Target, transmembrane protein 229B from Bifurcata: MGRTGEPLSPLYRWYIYAIHGYLCEVLFTALCAFLAHRDWRFQGVSSVWALFIYGTCSLALERLYVRLGASCGLLTRGVLYTLCIYLWEFSTGFVLRRFGACPWDYSHFPYNFMGLVTLEYCLFWFFGSLLLEKVVISNALRLRLDATWEAPTARPGPGAKRKQN

Starting design, an 84-residue minibinder: DEEDEGKSPFEIFKDKLSKFFQKLLQRYPAVHQYYKLKKKIEDGDGDGDDEEEVKKLDKYLNFKHYFNIKLIIRLYYPGFFYDN

Computed backbone of the complex, before any changes:
């Protein structure tokens, strides 16, 4: 429930994070395919599971941000975020693999573990999580719902009377 | 490396950057398989079956991207898209 000056609910922030994560993955894969293979179609791929995975992971990182922001430097926060991402990626991948539904596979990477996580992505998670903190998480925590907002009224129908308060 | 002979320094950098992003894409199995087969066909090792498989994967990847977006929209507006 939103009031003037009230922060967004955790569910609303989860939704914001989920959509950003999904969109970022589509853009990331499209850009990688363009740079790797000159594929101008700019077609990225992601999975519906990515909404849950990125949204929930981002909520966990948000809680770390709130609890650690003033007491930890940037390097320490980035390391902790990366560890959190790896734990979440492994856990969600392990569960999804049981159902044949895991959308990623790192088996082709030399430093992978069970094909569910790989060290080659470490710097991506480190810098990506810090960027997520700066651009998405910090802004999502600053957003407020305006409880006084009124939707624009359509013209009144014939015989309709407008109320005035 | 040895296949860099005859290339400008800029072309060598572009090739290394391309290979780096190719490695990143290996995380995504259908994307990896698609470009693996395209390279096979470009190298002259492919046949008609490989060409049909590339077309199937291309349609699948376009459909999966479109379907994932369509599924999100269906959570709010059922019947907004049809896929035939």
């Amino acid at each position: 429930m939103g009031r003037t000056g009230e922060p967004l609910s955790p569910l609303y922030r989860w939704y914001i994070y989920a959509i950003h994560g999904y969109l970022c993955e589509v853009l990331f894969t499209a850009l990688c395919a363009f740079l790797a293979h000159r594929d101008w179609r700019f077609q990225g791929v992601s999975s519906v599971w990515a909404l849950f995975i990125y949204g929930t992971c981002s909520l966990a990182l948000e809680r770390l941000y709130v609890r650690l922001g003033a007491s930890c430097g940037l390097l320490t926060r980035g390391v902790l975020y990366t560890l959190c991402i790896y734990l979440w990626e492994f856990s969600t991948g392990f569960v999804l693999r049981r159902f044949g539904a895991c959308p990623w596979d790192y088996s082709h990477f030399p430093y992978n573990f069970m094909g569910l996580v790989t060290l080659e992505y470490c710097l991506f998670w480190f810098f990506g999580s810090l960027l997520l903190e700066k651009v998405v998480i910090s802004n999502a925590l600053r957003l407020r719902l305006d409880a006084t907002w009124e939707a624009p009224t359509a013209r009144p129908g014939p015989g309709a009377k407008r109320k005035q308060n | 490396d040895e296949e860099d002979e005859g290339k400008s320094p800029f072309e060598i950098f572009k090739d290394k950057l391309s290979k780096f992003f190719q490695k990143l894409l290996q995380r995504y199995p259908a994307v990896h398989q698609y470009y693996k087969l395209k390279k096979k066909i470009e190298d002259g090792d492919g046949d008609g079956d490989d060409e049909e498989e590339v077309k199937k994967l291309d349609k699948y990847l376009n459909f999966k991207h479109y379907f994932n977006i369509k599924l999100i929209i269906r959570l709010y507006y059922p019947g907004f898209f049809y896929d035939n």

The site combines helical surface with neighboring loops. The binder's first helix lies against target Cys32, Ala33 and Ala36 and extends toward target Phe109 and Tyr121. Its second helix meets the charged loop around target Asp39 and Arg41, and its third runs past target Gln43 and Ser46 to Ile19 and Tyr22.

Nothing here is measured in a lab: every structure and every outcome is a computed prediction. Each candidate makes substitutions in the binder, starting from the best design so far.

## Candidate 1: K23W+Y35N

With K23W+Y35N in place, the binder is predicted to underperform the starting design, which stays. Binder Lys23 originally rests on target Phe109, while binder Tyr35 lies against target Ala33 and His37 and hydrogen-bonds to Asp39. Asparagine may be too short to do both jobs, but the variant cannot be placed reliably, so its contacts are unknown.

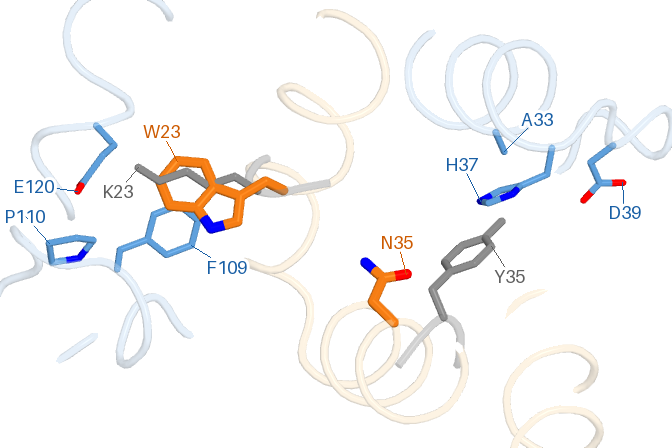
K23W+Y35N near target Ala33, His37, Asp39 and Phe109, with old side chains gray, new ones orange and target residues blue. Here and below, any dashes link polar atoms that lie close in one sampled model; the text follows the consensus of the predictions, so the two can differ.

## Candidate 2: Y28H+A30P

Y28H+A30P against the starting design is a tie in predicted binding, and the pair is not kept. Binder Tyr28 hydrogen-bonds to target Glu25 and touches Thr29; histidine meets target Val45 instead. Binder position 30 has no lasting contact either way. The tyrosine's hydrogen bond seems dispensable here, although contacts gained elsewhere may offset its loss.

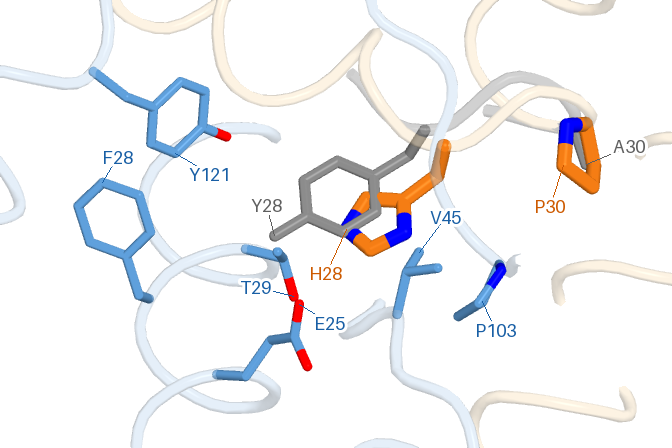
Y28H+A30P with target Glu25, Thr29 and Val45.

## Candidate 3: H32L+N68F

The predicted effect of H32L+N68F on binding is strongly unfavorable. Binder His32 only grazes target His108, whereas binder Asn68 sits against target Tyr22 and hydrogen-bonds to the Ser46 backbone. Phenylalanine's side chain cannot make that bond, a plausible cost, though the new arrangement is uncertain.

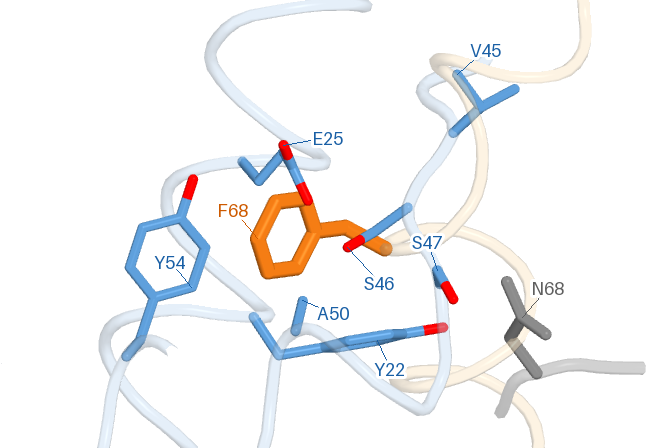
N68F laid onto the earlier design's pose, near target Tyr22, Val45 and Ser46.

## Candidate 4: S18M+Y35I

The S18M+Y35I variant's modelled grip on the target is looser than the starting design's. Binder Ser18 hydrogen-bonds to the backbone of target Ala36, and binder Tyr35 to target Asp39. Both replacements lack a hydroxyl, so either could be responsible, and no dependable structure emerges to separate them.

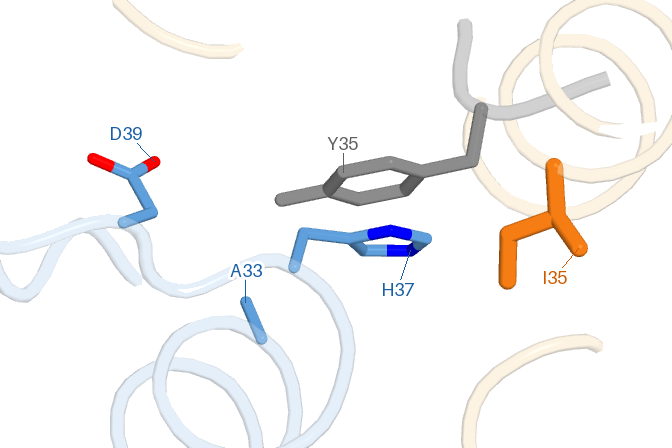
Y35I beside target Ala33, His37 and Asp39.

## Candidate 5: L25F+I72M

Carrying L25F+I72M, the binder is expected to fall short of the starting design. Binder Leu25 fits against target Cys32 and Ala33, and binder Ile72 against target Ile19 and Tyr22. The new contacts are unresolved, but both substitutions remain hydrophobic, suggesting that shape matters at one position or both.

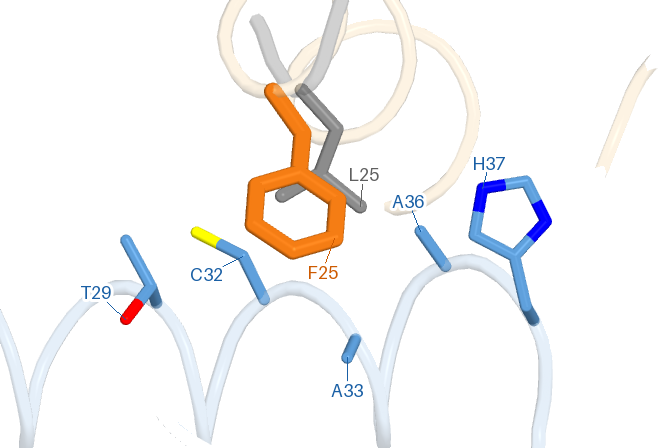
L25F near target Thr29, Cys32 and Ala33.

## Candidate 6: Y35L+N68L

Between Y35L+N68L and the starting design, predicted binding favors the start by a wide margin. Leucine cannot reproduce the hydrogen bond from binder Tyr35 to target Asp39, or from binder Asn68 to target Ser46. The variant has no trustworthy placement, but leucine is near asparagine in size, so any cost at position 68 probably reflects lost polarity.

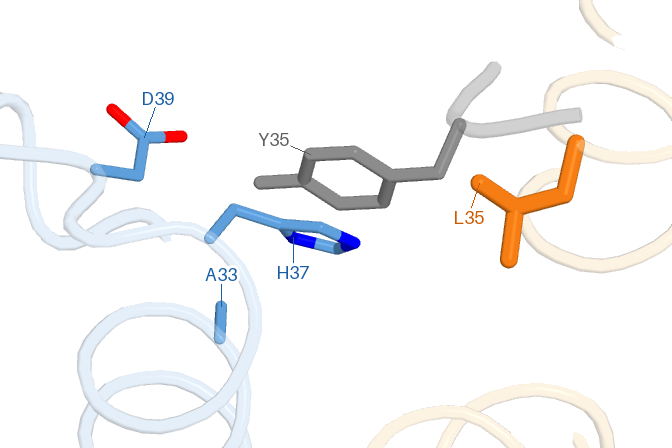
Y35L with target Ala33, His37 and Asp39.

## Candidate 7: R27M+I72E

For R27M+I72E, the computed call on binding is strongly unfavorable. Binder Arg27 forms salt bridges with target Glu25 and Glu89 while lying among target Trp104, Tyr106 and Tyr121. That acidic, aromatic setting suits arginine's flat, positive end, which methionine lacks. I72E also puts a charge where the binder meets hydrophobic target Ile19. Either could hurt, and the resulting contacts are unclear.

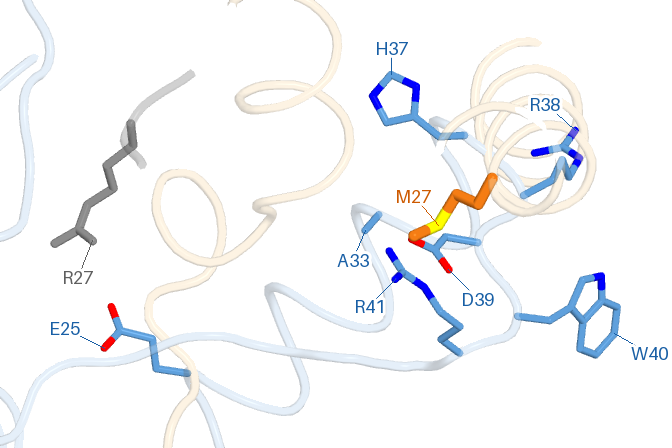
R27M laid onto the earlier design's pose, with target Glu25, His37 and Asp39.

## Candidate 8: L25G+Y35F

The L25G+Y35F variant is predicted to hold the target more loosely than the start does. Glycine removes the binder side chain covering target Cys32 and Ala33 and may weaken the first helix. Phenylalanine keeps the ring of binder Tyr35 but drops the hydroxyl that bonds to target Asp39. With two changes and no settled structure, the hydroxyl's own worth remains open.

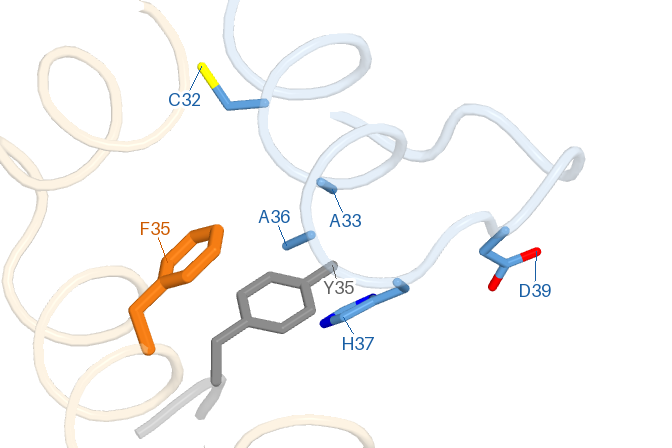
Y35F near target Ala33, His37 and Asp39.

## Candidate 9: L24M+L25V

With L24M+L25V, the binder trails the starting design in predicted binding. Binder Leu24 nestles against target Phe28, Tyr121 and Phe124, and binder Leu25 against target Cys32 and Ala33. Methionine is more flexible, and valine shorter and less suited to a helix. Either might loosen the fit, though where the variant sits is uncertain.

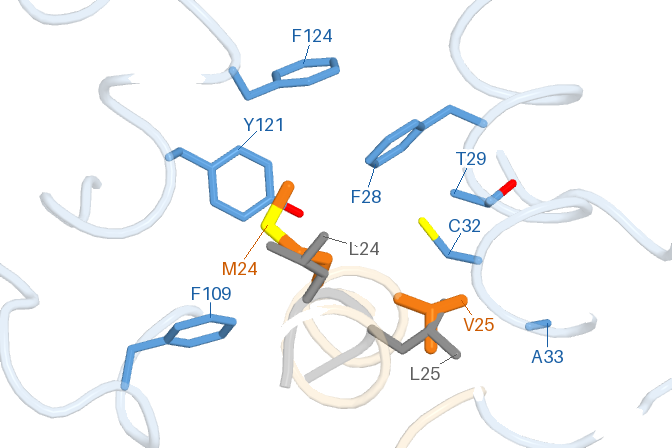
L24M+L25V among target Phe28, Cys32, Ala33, Tyr121 and Phe124.

## Candidate 10: Y35L+N68I

Y35L+N68I versus the starting design gives a large predicted advantage to the start, still the best design so far. As in candidate 6, the side chains that hydrogen-bond to target Asp39 and Ser46 become hydrocarbons, and no reliable complex results. Different branching at binder position 68 offers no rescue, consistent with a need for polar groups.

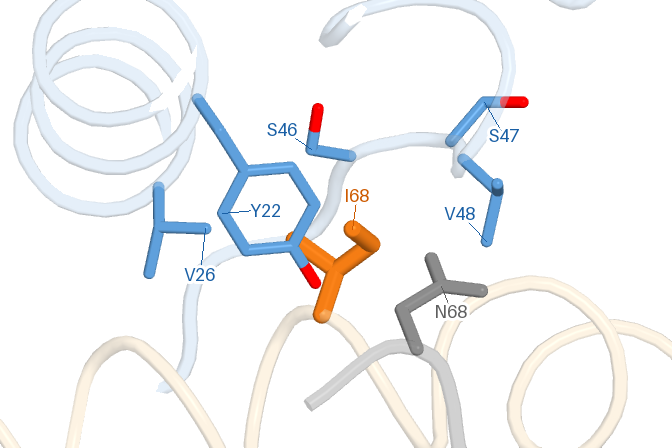
N68I laid onto the earlier design's pose, near target Tyr22, Val26 and Ser46.

## Candidate 11: K23F+N62E

The predicted effect of K23F+N62E on binding is favorable, and both substitutions are carried forward. Where binder Lys23 touches only target Phe109, phenylalanine also reaches target Pro110 and Glu120. Binder Asn62 hydrogen-bonds to target Gln43, which glutamate merely brushes. Elsewhere, binder Arg27, His32 and Phe67 gain contacts.

Broader packing by the ring is a likely explanation, although neither substitution is tested alone. The loss with tryptophan in candidate 1 could reflect its greater bulk or the accompanying Y35N.

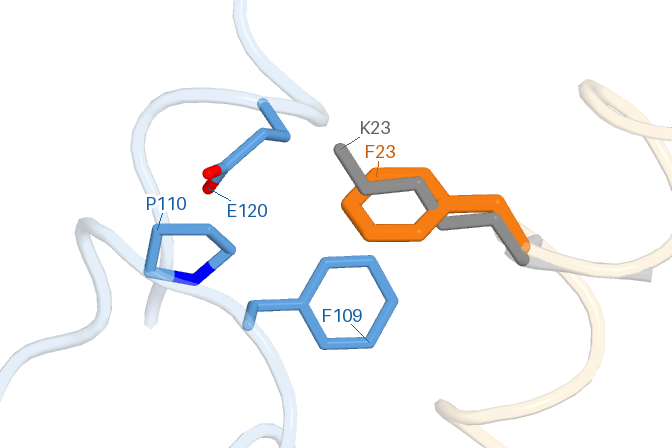
K23F beside target Phe109, Pro110 and Glu120.

## Candidate 12: L25P+K64S

The L25P+K64S variant's computed grip is looser than that of candidate 11, now the best design so far. Proline at binder position 25 keeps target Cys32 but loses Ala33, and binder Ser18 and Phe21 lose contacts with target Ala36, perhaps through helix distortion. Binder Lys64 touches target Val45 and bonds to the Ser46 backbone, while the shorter serine hardly reaches target Ser46.

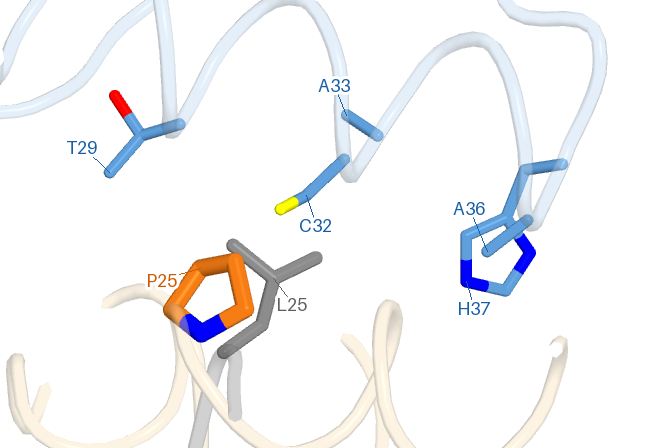
L25P with target Cys32, Ala33 and Ala36.

## Candidate 13: D58W+L71Y

With D58W+L71Y in place, the binder is predicted to underperform the best design so far. The salt bridge from binder Asp58 to target Arg41 gives way to tryptophan lying against target Arg41 and Gln43. Binder Leu71 touches target Tyr22, but tyrosine finds no consistent partner. Binder His65 also loses its bond to the target Gly44 backbone. The added packing apparently does not repay these losses.

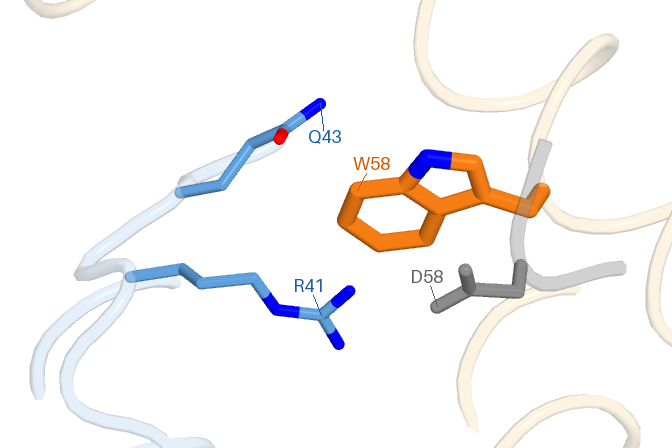
D58W beside target Arg41 and Gln43.

## Candidate 14: N68E+L75Q

Set against N68E+L75Q, the best design so far has a large advantage in predicted binding. In that design, binder Asn68 hydrogen-bonds to target Tyr22 and touches Val26, while binder Leu75 covers target Tyr15, Ile19 and Leu51. Neither replacement holds a contact, and the binder shifts on the target. This largely hydrophobic surface may tolerate an added charge or a lost leucine poorly.

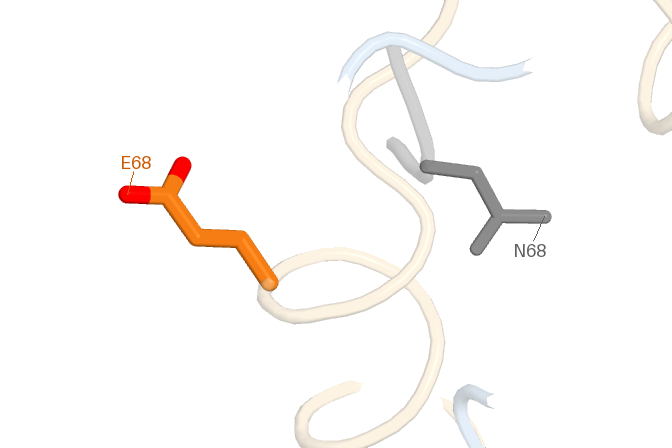
N68E with the old binder laid onto the new pose, and no target residue close enough to draw.

## Candidate 15: Q22L+Y28W

The computed verdict on binding for Q22L+Y28W is strongly unfavorable. Binder Gln22 hydrogen-bonds to the target Ala36 backbone, which leucine's side chain cannot do. Tryptophan may crowd the space binder Tyr28 occupies beside target Glu25 and Thr29, whereas the smaller histidine is tolerated in candidate 2. Both readings are tentative because the variant cannot be positioned with confidence.

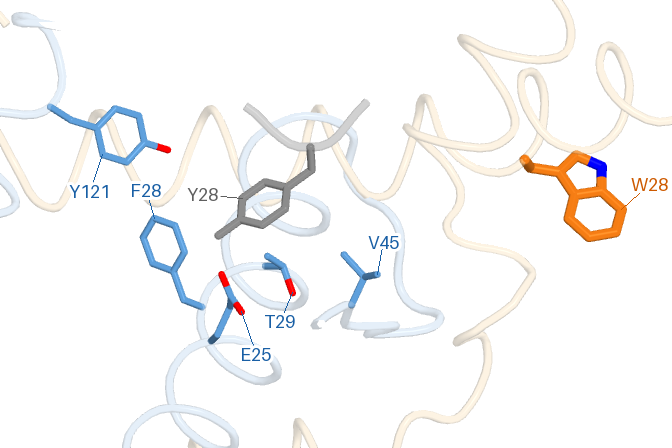
Y28W laid onto the earlier design's pose, near target Glu25, Phe28 and Thr29.

## Candidate 16: K39E+Y82D

The K39E+Y82D variant's predicted grip is tighter than before, and it becomes the best design so far. Neither binder position keeps a contact with the target, before or after, and the only gain is binder Tyr28 meeting target Phe28. The contacts do not really explain this result. Both substitutions make the binder more negative, so an indirect electrostatic or conformational effect is possible.

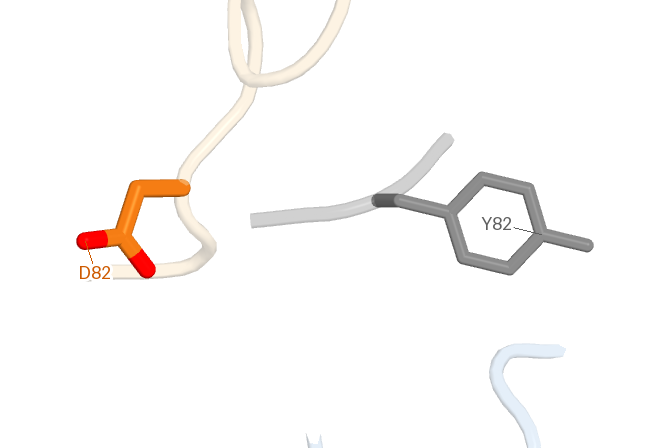
Y82D with the old binder laid onto the new pose, and no target residue near enough to show.

## Candidate 17: L25F+Y76F

With L25F+Y76F, the binder is expected to fall far behind candidate 16. At binder position 25, phenylalanine retains target Cys32 and Ala33 and adds Thr29, but binder Phe21 and Tyr28 each lose a contact. Binder Tyr76 lies against target Ile19 and hydrogen-bonds to His20; phenylalanine there holds neither. The hydroxyl may anchor that ring, though L25F also features in the loss in candidate 5.

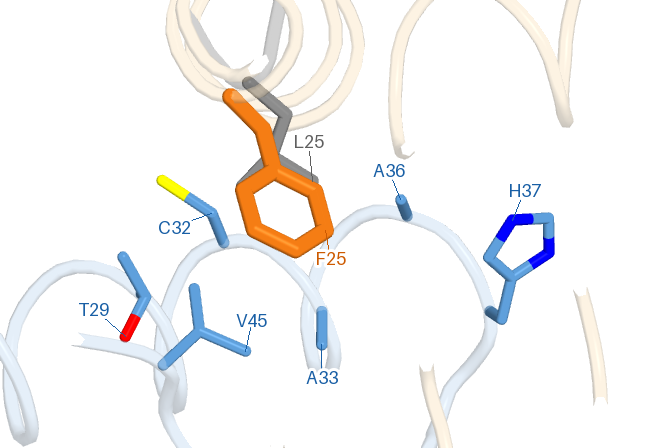
L25F among target Thr29, Cys32, Ala33 and Ala36.

## Candidate 18: N68Y+L71V

In predicted binding, N68Y+L71V versus the best design so far goes to the latter. Binder Asn68 hydrogen-bonds to both target Tyr22 and the Ser46 backbone, whereas tyrosine only leans on target Ile19 and Tyr22. Shortening binder Leu71 to valine gives up its contact with target Tyr22, and binder Leu75 loses contacts too. The larger ring may disturb the seating of the third helix.

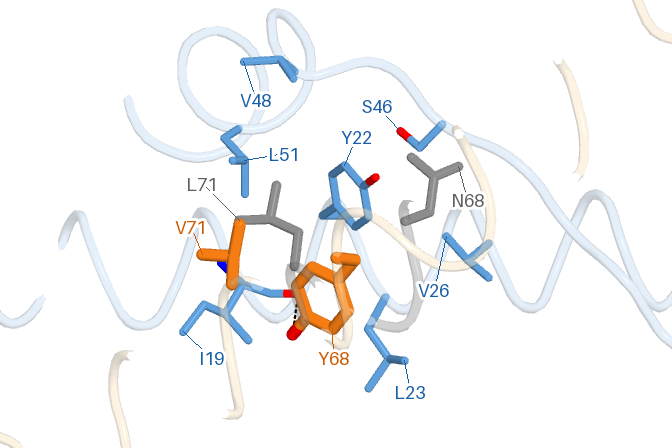
N68Y+L71V near target Ile19, Tyr22, Ser46 and Leu51.

## The resulting design

The best design overall is candidate 16, which carries K23F+K39E+N62E+Y82D. It is predicted to bind far better than the start, and its interface is modelled with confidence.

Final sequence: DEEDEGKSPFEIFKDKLSKFFQFLLQRYPAVHQYYKLKEKIEDGDGDGDDEEEVKKLDKYLEFKHYFNIKLIIRLYYPGFFDDN

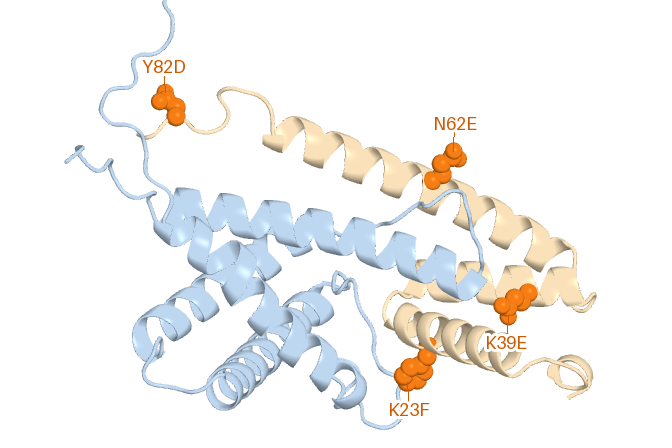
The whole final complex, with the target pale blue, the binder pale orange and side chains that differ from the start as orange spheres.

## What this target wants

Every candidate changes two positions, so preferences for single residues are inferences.

On the binder's first helix, the predictions favor arginine at position 27, pairing with target Glu25 and Glu89 amid aromatic rings. They favor leucine at 25 against target Cys32 and Ala33, since every candidate with a larger, smaller or helix-breaking residue there fares worse. Phenylalanine suits binder position 23 beside target Phe109 and Pro110, and binder Gln22 and Leu24 appear worth keeping.

Along the target loop from Asp39 to Ser46, the predictions favor polar partners: binder Tyr35 for target Asp39, binder Asp58 for target Arg41, and the small, neutral amide of binder Asn68 for target Ser46 and nearby Tyr22. Farther along the third helix, they favor aliphatic side chains at binder positions 71, 72 and 75 over the hydrophobic surface around target Ile19 and Tyr22, with binder Tyr76 bonding to target His20. The acidic residues at binder positions 39, 62 and 82 belong to favorable pairs, but their roles are unexplained.

The predictions argue against trading these hydrogen bonds and salt bridges for hydrophobic bulk, placing polar or charged side chains at binder positions 72 and 75, and resizing binder Leu25.